The target is allophanate hydrolase.

Target sequence: MTATETALFVVGAHRQGQPLNHELTSRGARLAGTLRTTPDYRLHALATNPPKPGLVRVASGGAAIEGELWTLAEAALGSFAAALPQPMALVRVTLEDGRGVVGFTCEAVALAGAPDISSHGSWPAYLADAAR

Starting nanobody, numbered sequentially along the chain: EVQLVESGGGLVQPGGSLTLSCAASGSVLDIVLMAWYRQAPGKKRELVAGIYSNGRKNYMDSVKGRFTISRDNAKNSVYLQMNSLRAEDTAVYYCAAIIDESGIARLYWGQGTLVTVSS

Predicted complex (target, then binder):
Amino acid sequence: MTATETALFVVGAHRQGQPLNHELTSRGARLAGTLRTTPDYRLHALATNPPKPGLVRVASGGAAIEGELWTLAEAALGSFAAALPQPMALVRVTLEDGRGVVGFTCEAVALAGAPDISSHGSWPAYLADAAR
Amino acid sequence: EVQLVESGGGLVQPGGSLTLSCAASGSVLDIVLMAWYRQAPGKKRELVAGIYSNGRKNYMDSVKGRFTISRDNAKNSVYLQMNSLRAEDTAVYYCAAIIDESGIARLYWGQGTLVTVSS
């Protein structure tokens, strides 16, 4: 019997090559691809340690935000969720084809004073621009 | 229930070409992503290429320009055209699909098809 596998959408520090990717790979997660949300989201640079973006759904004025889809066992997703630090959250995120998956997001309280970086389209693009 | 059946693997010389096919059957209405992974002996299974329901494509760096993923929605099939094959492309290739099943994403795997690149 194989364990049931599911998907997690991540937009920042857990992406391939980012500082917290090991939290996925140590749980046996595999990259499935790169894709964007619907244009119903905003991305903010949070003052967390390590730095993370916060993805939030908005009623209007959103952007399509690039992230990565990772596959993992349902039990591994449960373990990931149990280890989640404030102010991060997991909620259903709508992808560019209209389908939903669990996504790595943030609580609304985290947005106070957090720059909106949605114009960059992705966390890696923001980081690359900030390093110039 | 979803089943994925791969075909098209085989032995090929370096520089040669193969086309892999994967047919999806069963409850396949809500496909999020179809993809090809590969696993060489002693290595982890890794993403090779993916295609989303809207036609967007993604490739690992080492296959860009050599491999092309495509999809035939009428046949619920995905293809991987592999050109300019190298010894390091030798692996078992797996088709995968992520299906939205009533709001829950589920991952399905095919049985794998062996590709051997050898002179």

Nothing here was measured: all structures and outcomes are computed predictions.

## Round 1

Problem: Estimate whether N54G, in the binder's CDR2, improves, impairs, or maintains binding.

Solution: Predicted binding improves greatly, and this variant becomes the incumbent, the best design so far. Asn54 hydrogen-bonds to target Glu96, whereas Gly54 only grazes target Asp97. Binder Tyr52 shifts its contacts from target Gly33 and Thr34 toward Leu95, Glu96 and Asp97, so glycine may help by letting the loop resettle.

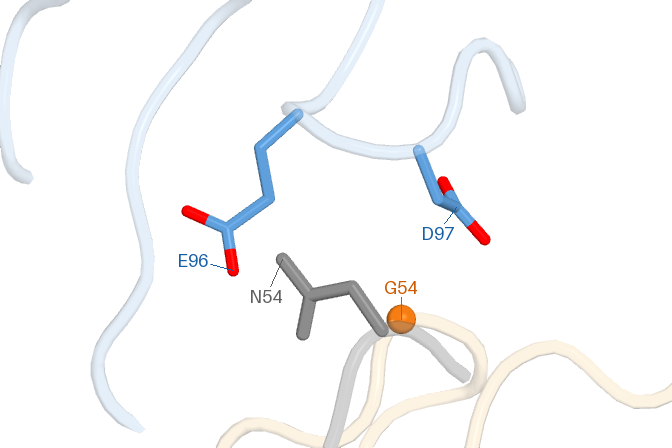
N54G beside target Glu96 and Asp97, with the old side chain gray, the new residue orange and the target blue. Each close-up shows one of several predicted models, with close polar atoms joined by dashes; the discussion ignores those that don't recur across predictions.

## Round 2

Problem: Explain whether I98L, in CDR3, gains or loses affinity compared with the incumbent.

Solution: It gains predicted affinity and is carried forward. Ile98 rests against target Ala7 and Thr71, while Leu98 keeps only Ala7. The contacts do not explain the gain, though leucine's different branching may fit more comfortably.

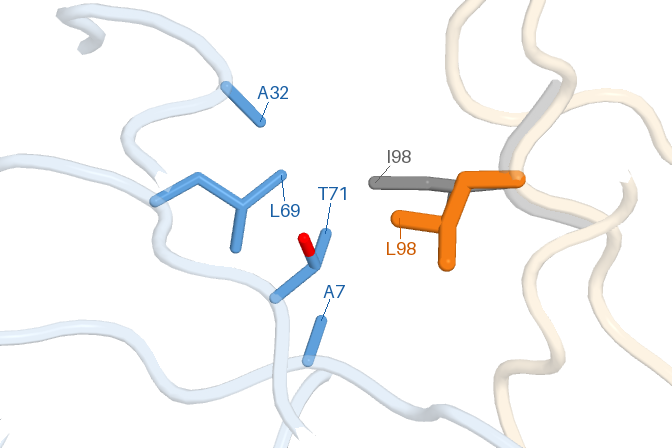
I98L with target Ala7, Leu69 and Thr71.

## Round 3

Problem: Would L107S, in CDR3, disrupt binding?

Solution: Yes, modelled binding is badly disrupted. Leu107 lies against target Glu5 and Thr71 and forms a backbone-to-backbone hydrogen bond with Glu5. Serine still hydrogen-bonds to Glu5 but loses the backbone pairing and the Thr71 contact, which probably anchor this end of the loop.

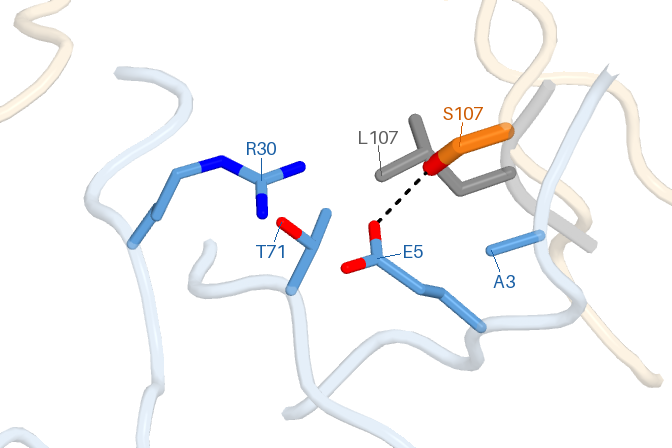
L107S with target Glu5, Arg30 and Thr71.

## Round 4

Problem: Can the CDR2 variant R56Y out-bind the incumbent?

Solution: No, it is predicted to fall far short. Arg56 touches target Leu35 and forms a salt bridge with Glu96. Tyrosine retains only Leu35. Losing the bridge apparently outweighs any relief from removing a positive charge near target Arg36.

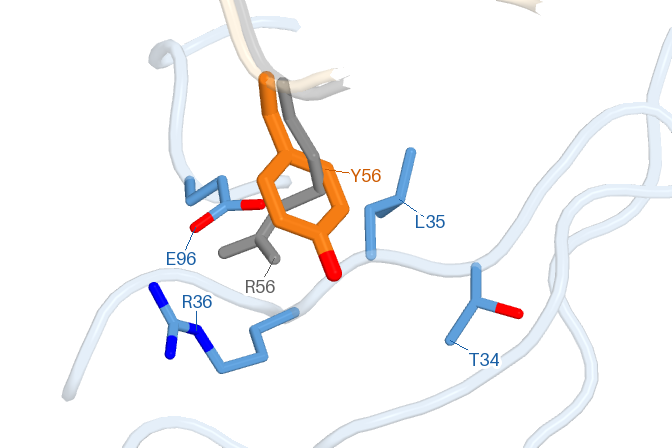
R56Y with target Leu35, Arg36 and Glu96.

## Round 5

Problem: Does binding get worse or better with V32D, in CDR1?

Solution: Most likely neither, by the prediction, so Val32 stays. Aspartate preserves valine's contact with target Arg99 and adds a salt bridge to it. The cost of stripping water from the charges may cancel the attraction.

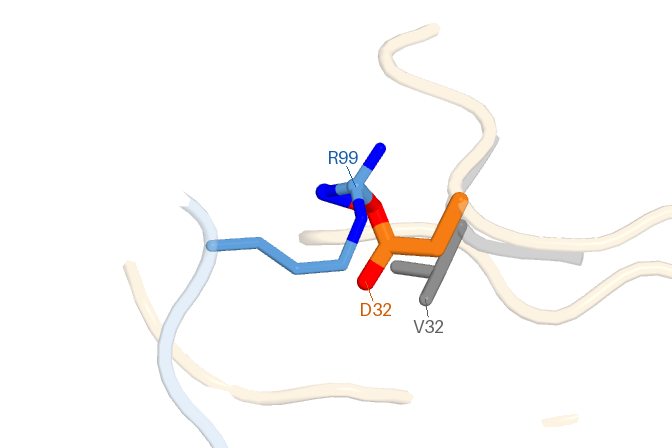
V32D with target Arg99.

## Round 6

Problem: Estimate whether Y52F, in CDR2, improves, impairs, or maintains binding.

Solution: It improves computed binding and joins the incumbent. Tyr52 contacts target Leu35, Leu95, Glu96 and Asp97, whereas Phe52 settles against Gly33, Leu35 and Leu69. Without its hydroxyl, the ring seems better suited to this nonpolar patch on the target's strands.

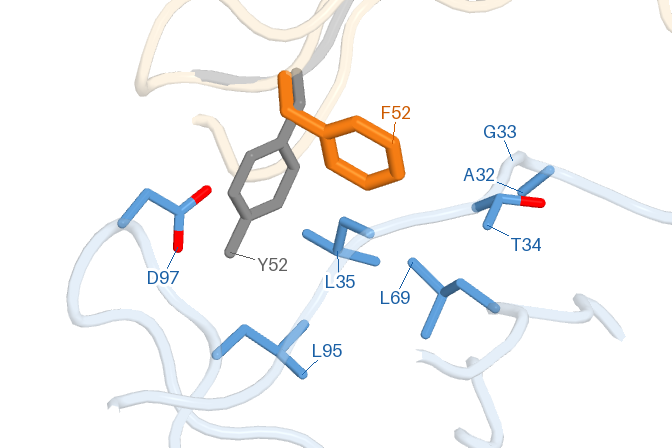
Y52F with target Gly33, Leu35, Leu69 and Asp97.

## Round 7

Problem: Explain whether L107Y, in CDR3, gains or loses affinity compared with the incumbent.

Solution: It loses predicted affinity. Tyrosine keeps target Thr71 and reaches Arg30, but gives up Glu5, including the backbone pairing. Elsewhere, binder Asp30 loses its salt bridge to target Arg99. Although other contacts form, the larger ring may push the binder into a poorer position.

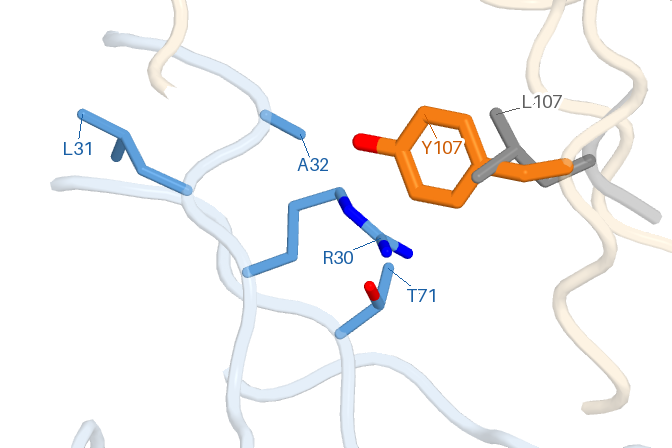
L107Y near target Arg30 and Thr71, with the old binder overlaid on the new pose.

## Round 8

Problem: Would A105L, in CDR3, disrupt binding?

Solution: No, modelled binding looks undisturbed, and the incumbent stands. The backbone hydrogen bond to target Thr6 survives. Leucine adds contacts with target Ala7 and Val101, but these bring no evident benefit.

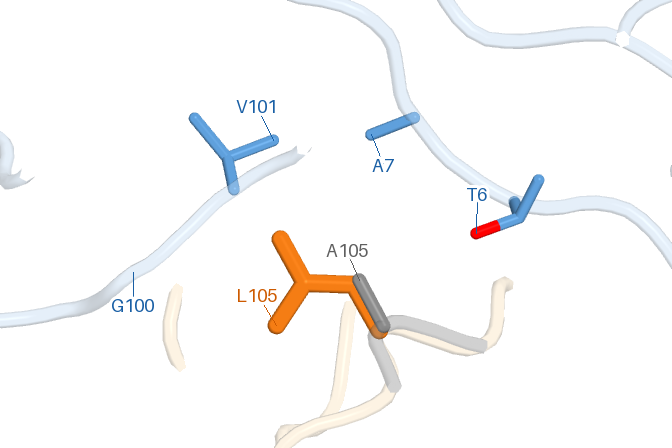
A105L with target Thr6, Ala7 and Val101.

## Round 9

Problem: Can the CDR1 variant L29S out-bind the incumbent?

Solution: No, the prediction is a tie, so Leu29 remains. Leucine only brushes target Arg99, and serine has no lasting contact with the target. This position probably contributes little to the interface.

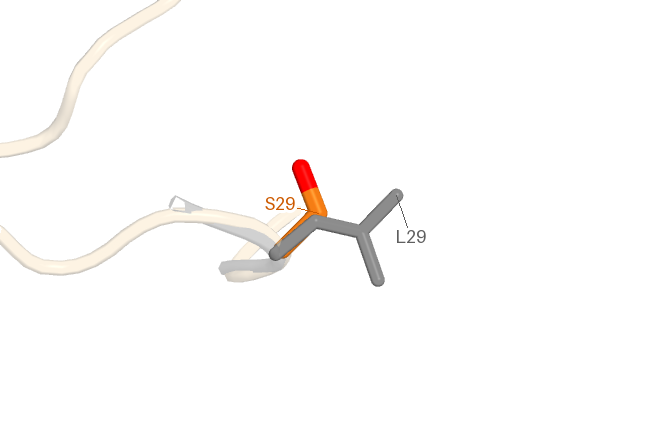
L29S, with no target residue near enough to show.

## Round 10

Problem: Does binding get worse or better with N58Q, in CDR2?

Solution: Worse, according to the prediction. Asn58 fits against target Gly33 and Thr34 and hydrogen-bonds to the Thr34 backbone. Glutamine keeps the bond but loses the close fit, perhaps because it is longer. Despite new contacts elsewhere, binder Phe52 also parts from target Leu69, and binder Asp30 from target Arg99.

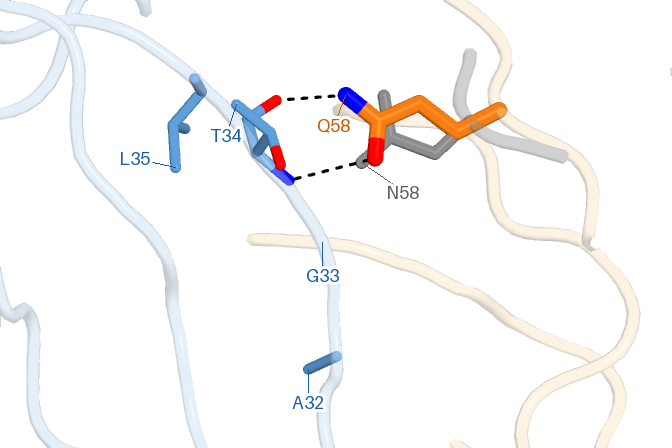
N58Q with target Gly33 and Thr34.

## Round 11

Problem: Estimate whether A105S, in CDR3, improves, impairs, or maintains binding.

Solution: It is expected to maintain binding, and Ala105 is retained. Serine, like alanine and leucine, hydrogen-bonds to target Thr6 through its backbone, which may explain why these side chains are interchangeable.

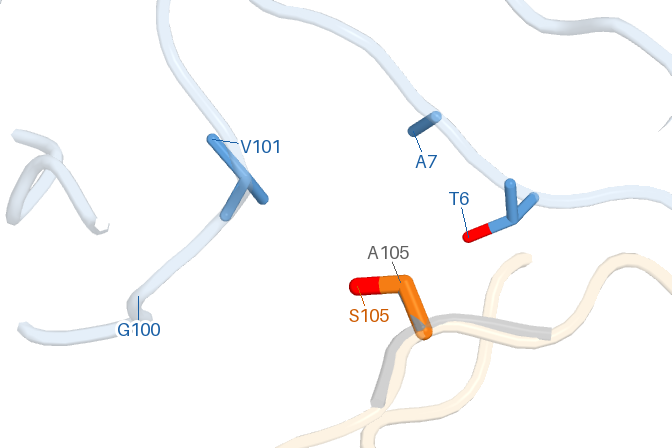
A105S with target Thr6 and Ala7.

## Round 12

Problem: Explain whether G103R, in CDR3, gains or loses affinity compared with the incumbent.

Solution: Neither; predicted affinity is conserved, and the substitution is not kept. Both residues make a backbone hydrogen bond to target Arg92. Arginine also leans against that residue, but contact between like charges may offer little net reward.

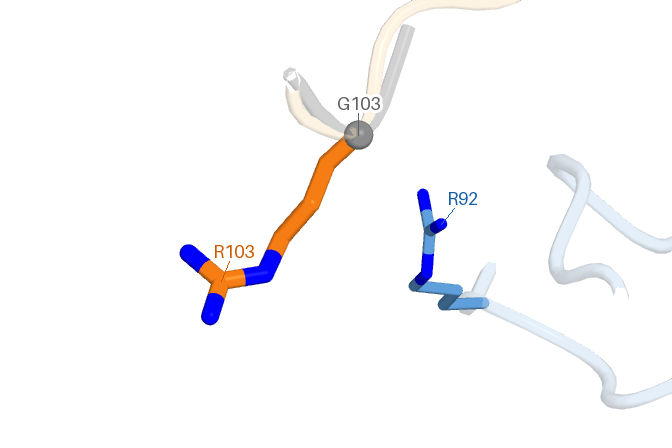
G103R with target Arg92.

## Round 13

Problem: Would L98Y, in CDR3, disrupt binding?

Solution: Yes, severe disruption is predicted. Leu98 sits against target Ala7, but the tyrosine variant cannot be placed reliably, so its contacts are unknown. One possibility is that the ring is too bulky for this site.

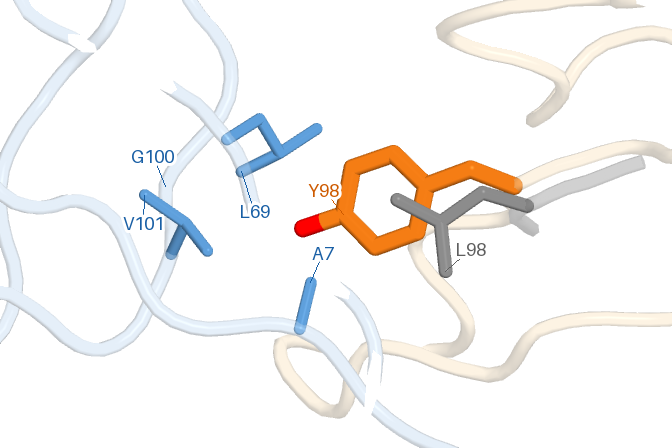
L98Y with target Ala7, Leu69 and Val101.

## Round 14

Problem: Can the CDR2 variant F52N out-bind the incumbent?

Solution: No, its computed binding falls short. Asparagine trades the ring's contacts with target Gly33, Leu35 and Leu69 for a hydrogen bond to Glu96. That bond appears to be a poor replacement for covering the nonpolar patch.

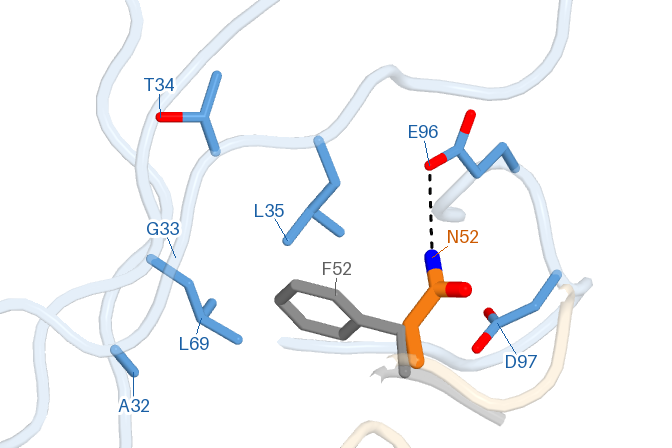
F52N with target Gly33, Leu35, Leu69 and Glu96.

## Round 15

Problem: Does binding get worse or better with R56F, in CDR2?

Solution: Much worse, in the prediction. Phenylalanine still touches target Glu96 but loses arginine's salt bridge to it and the contact with Leu35. Both aromatic substitutions here lack the bridge, which suggests that the charge matters.

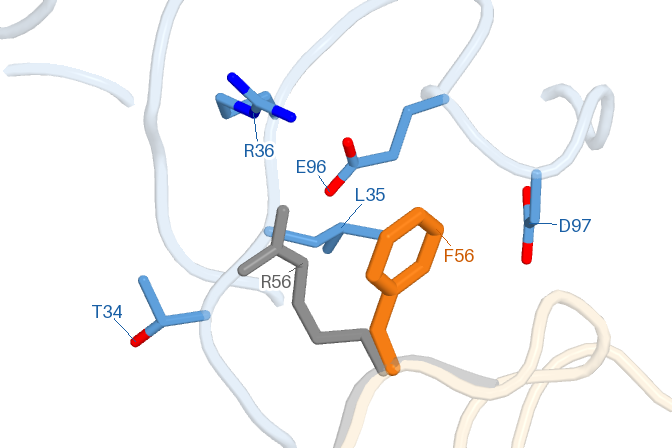
R56F with target Leu35, Arg36 and Glu96.

## What the predictions favor

The best design overall is Y52F/N54G/I98L, predicted to bind far better than the start, with a confidently modelled interface.

Final sequence: EVQLVESGGGLVQPGGSLTLSCAASGSVLDIVLMAWYRQAPGKKRELVAGIFSGGRKNYMDSVKGRFTISRDNAKNSVYLQMNSLRAEDTAVYYCAALIDESGIARLYWGQGTLVTVSS

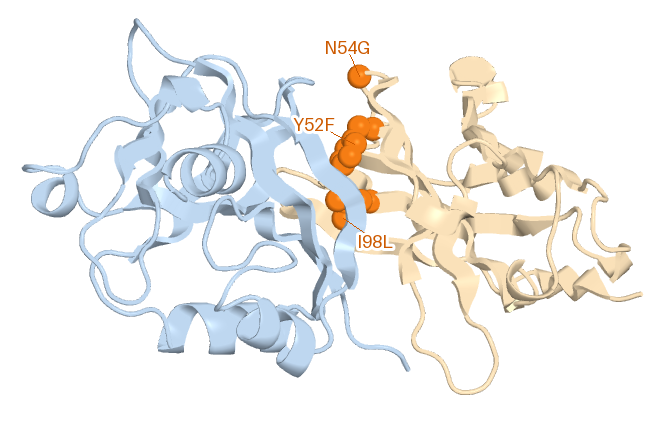
The final complex, with the target pale blue, the binder pale orange and Y52F/N54G/I98L as orange spheres.

In CDR2, the predictions favor a nonpolar ring at 52 against target Gly33, Leu35 and Leu69, glycine at 54, positively charged Arg56 paired with target Glu96, and the short amide of Asn58 beside target Thr34. In CDR3, they favor leucine at 98 against target Ala7, and leucine at 107, where the side chain meets target Thr71 and the backbone pairs with Glu5.

The final model also has salt bridges from binder Asp30 and Asp100 to target Arg99 and Arg92, respectively. The binder's framework takes part too, with Tyr37 and Leu47 along target residues 30 to 32 and Trp109 bonded to target Glu5. These binder positions are not varied, so their importance is untested.

The predictions disfavor aromatic residues at binder position 56, tyrosine at 98 or 107, serine at 107, asparagine at 52 and glutamine at 58. The substitutions tried at 29, 32, 103 and 105 make little difference, even when they add contacts, so an extra contact alone is no reason to expect tighter binding.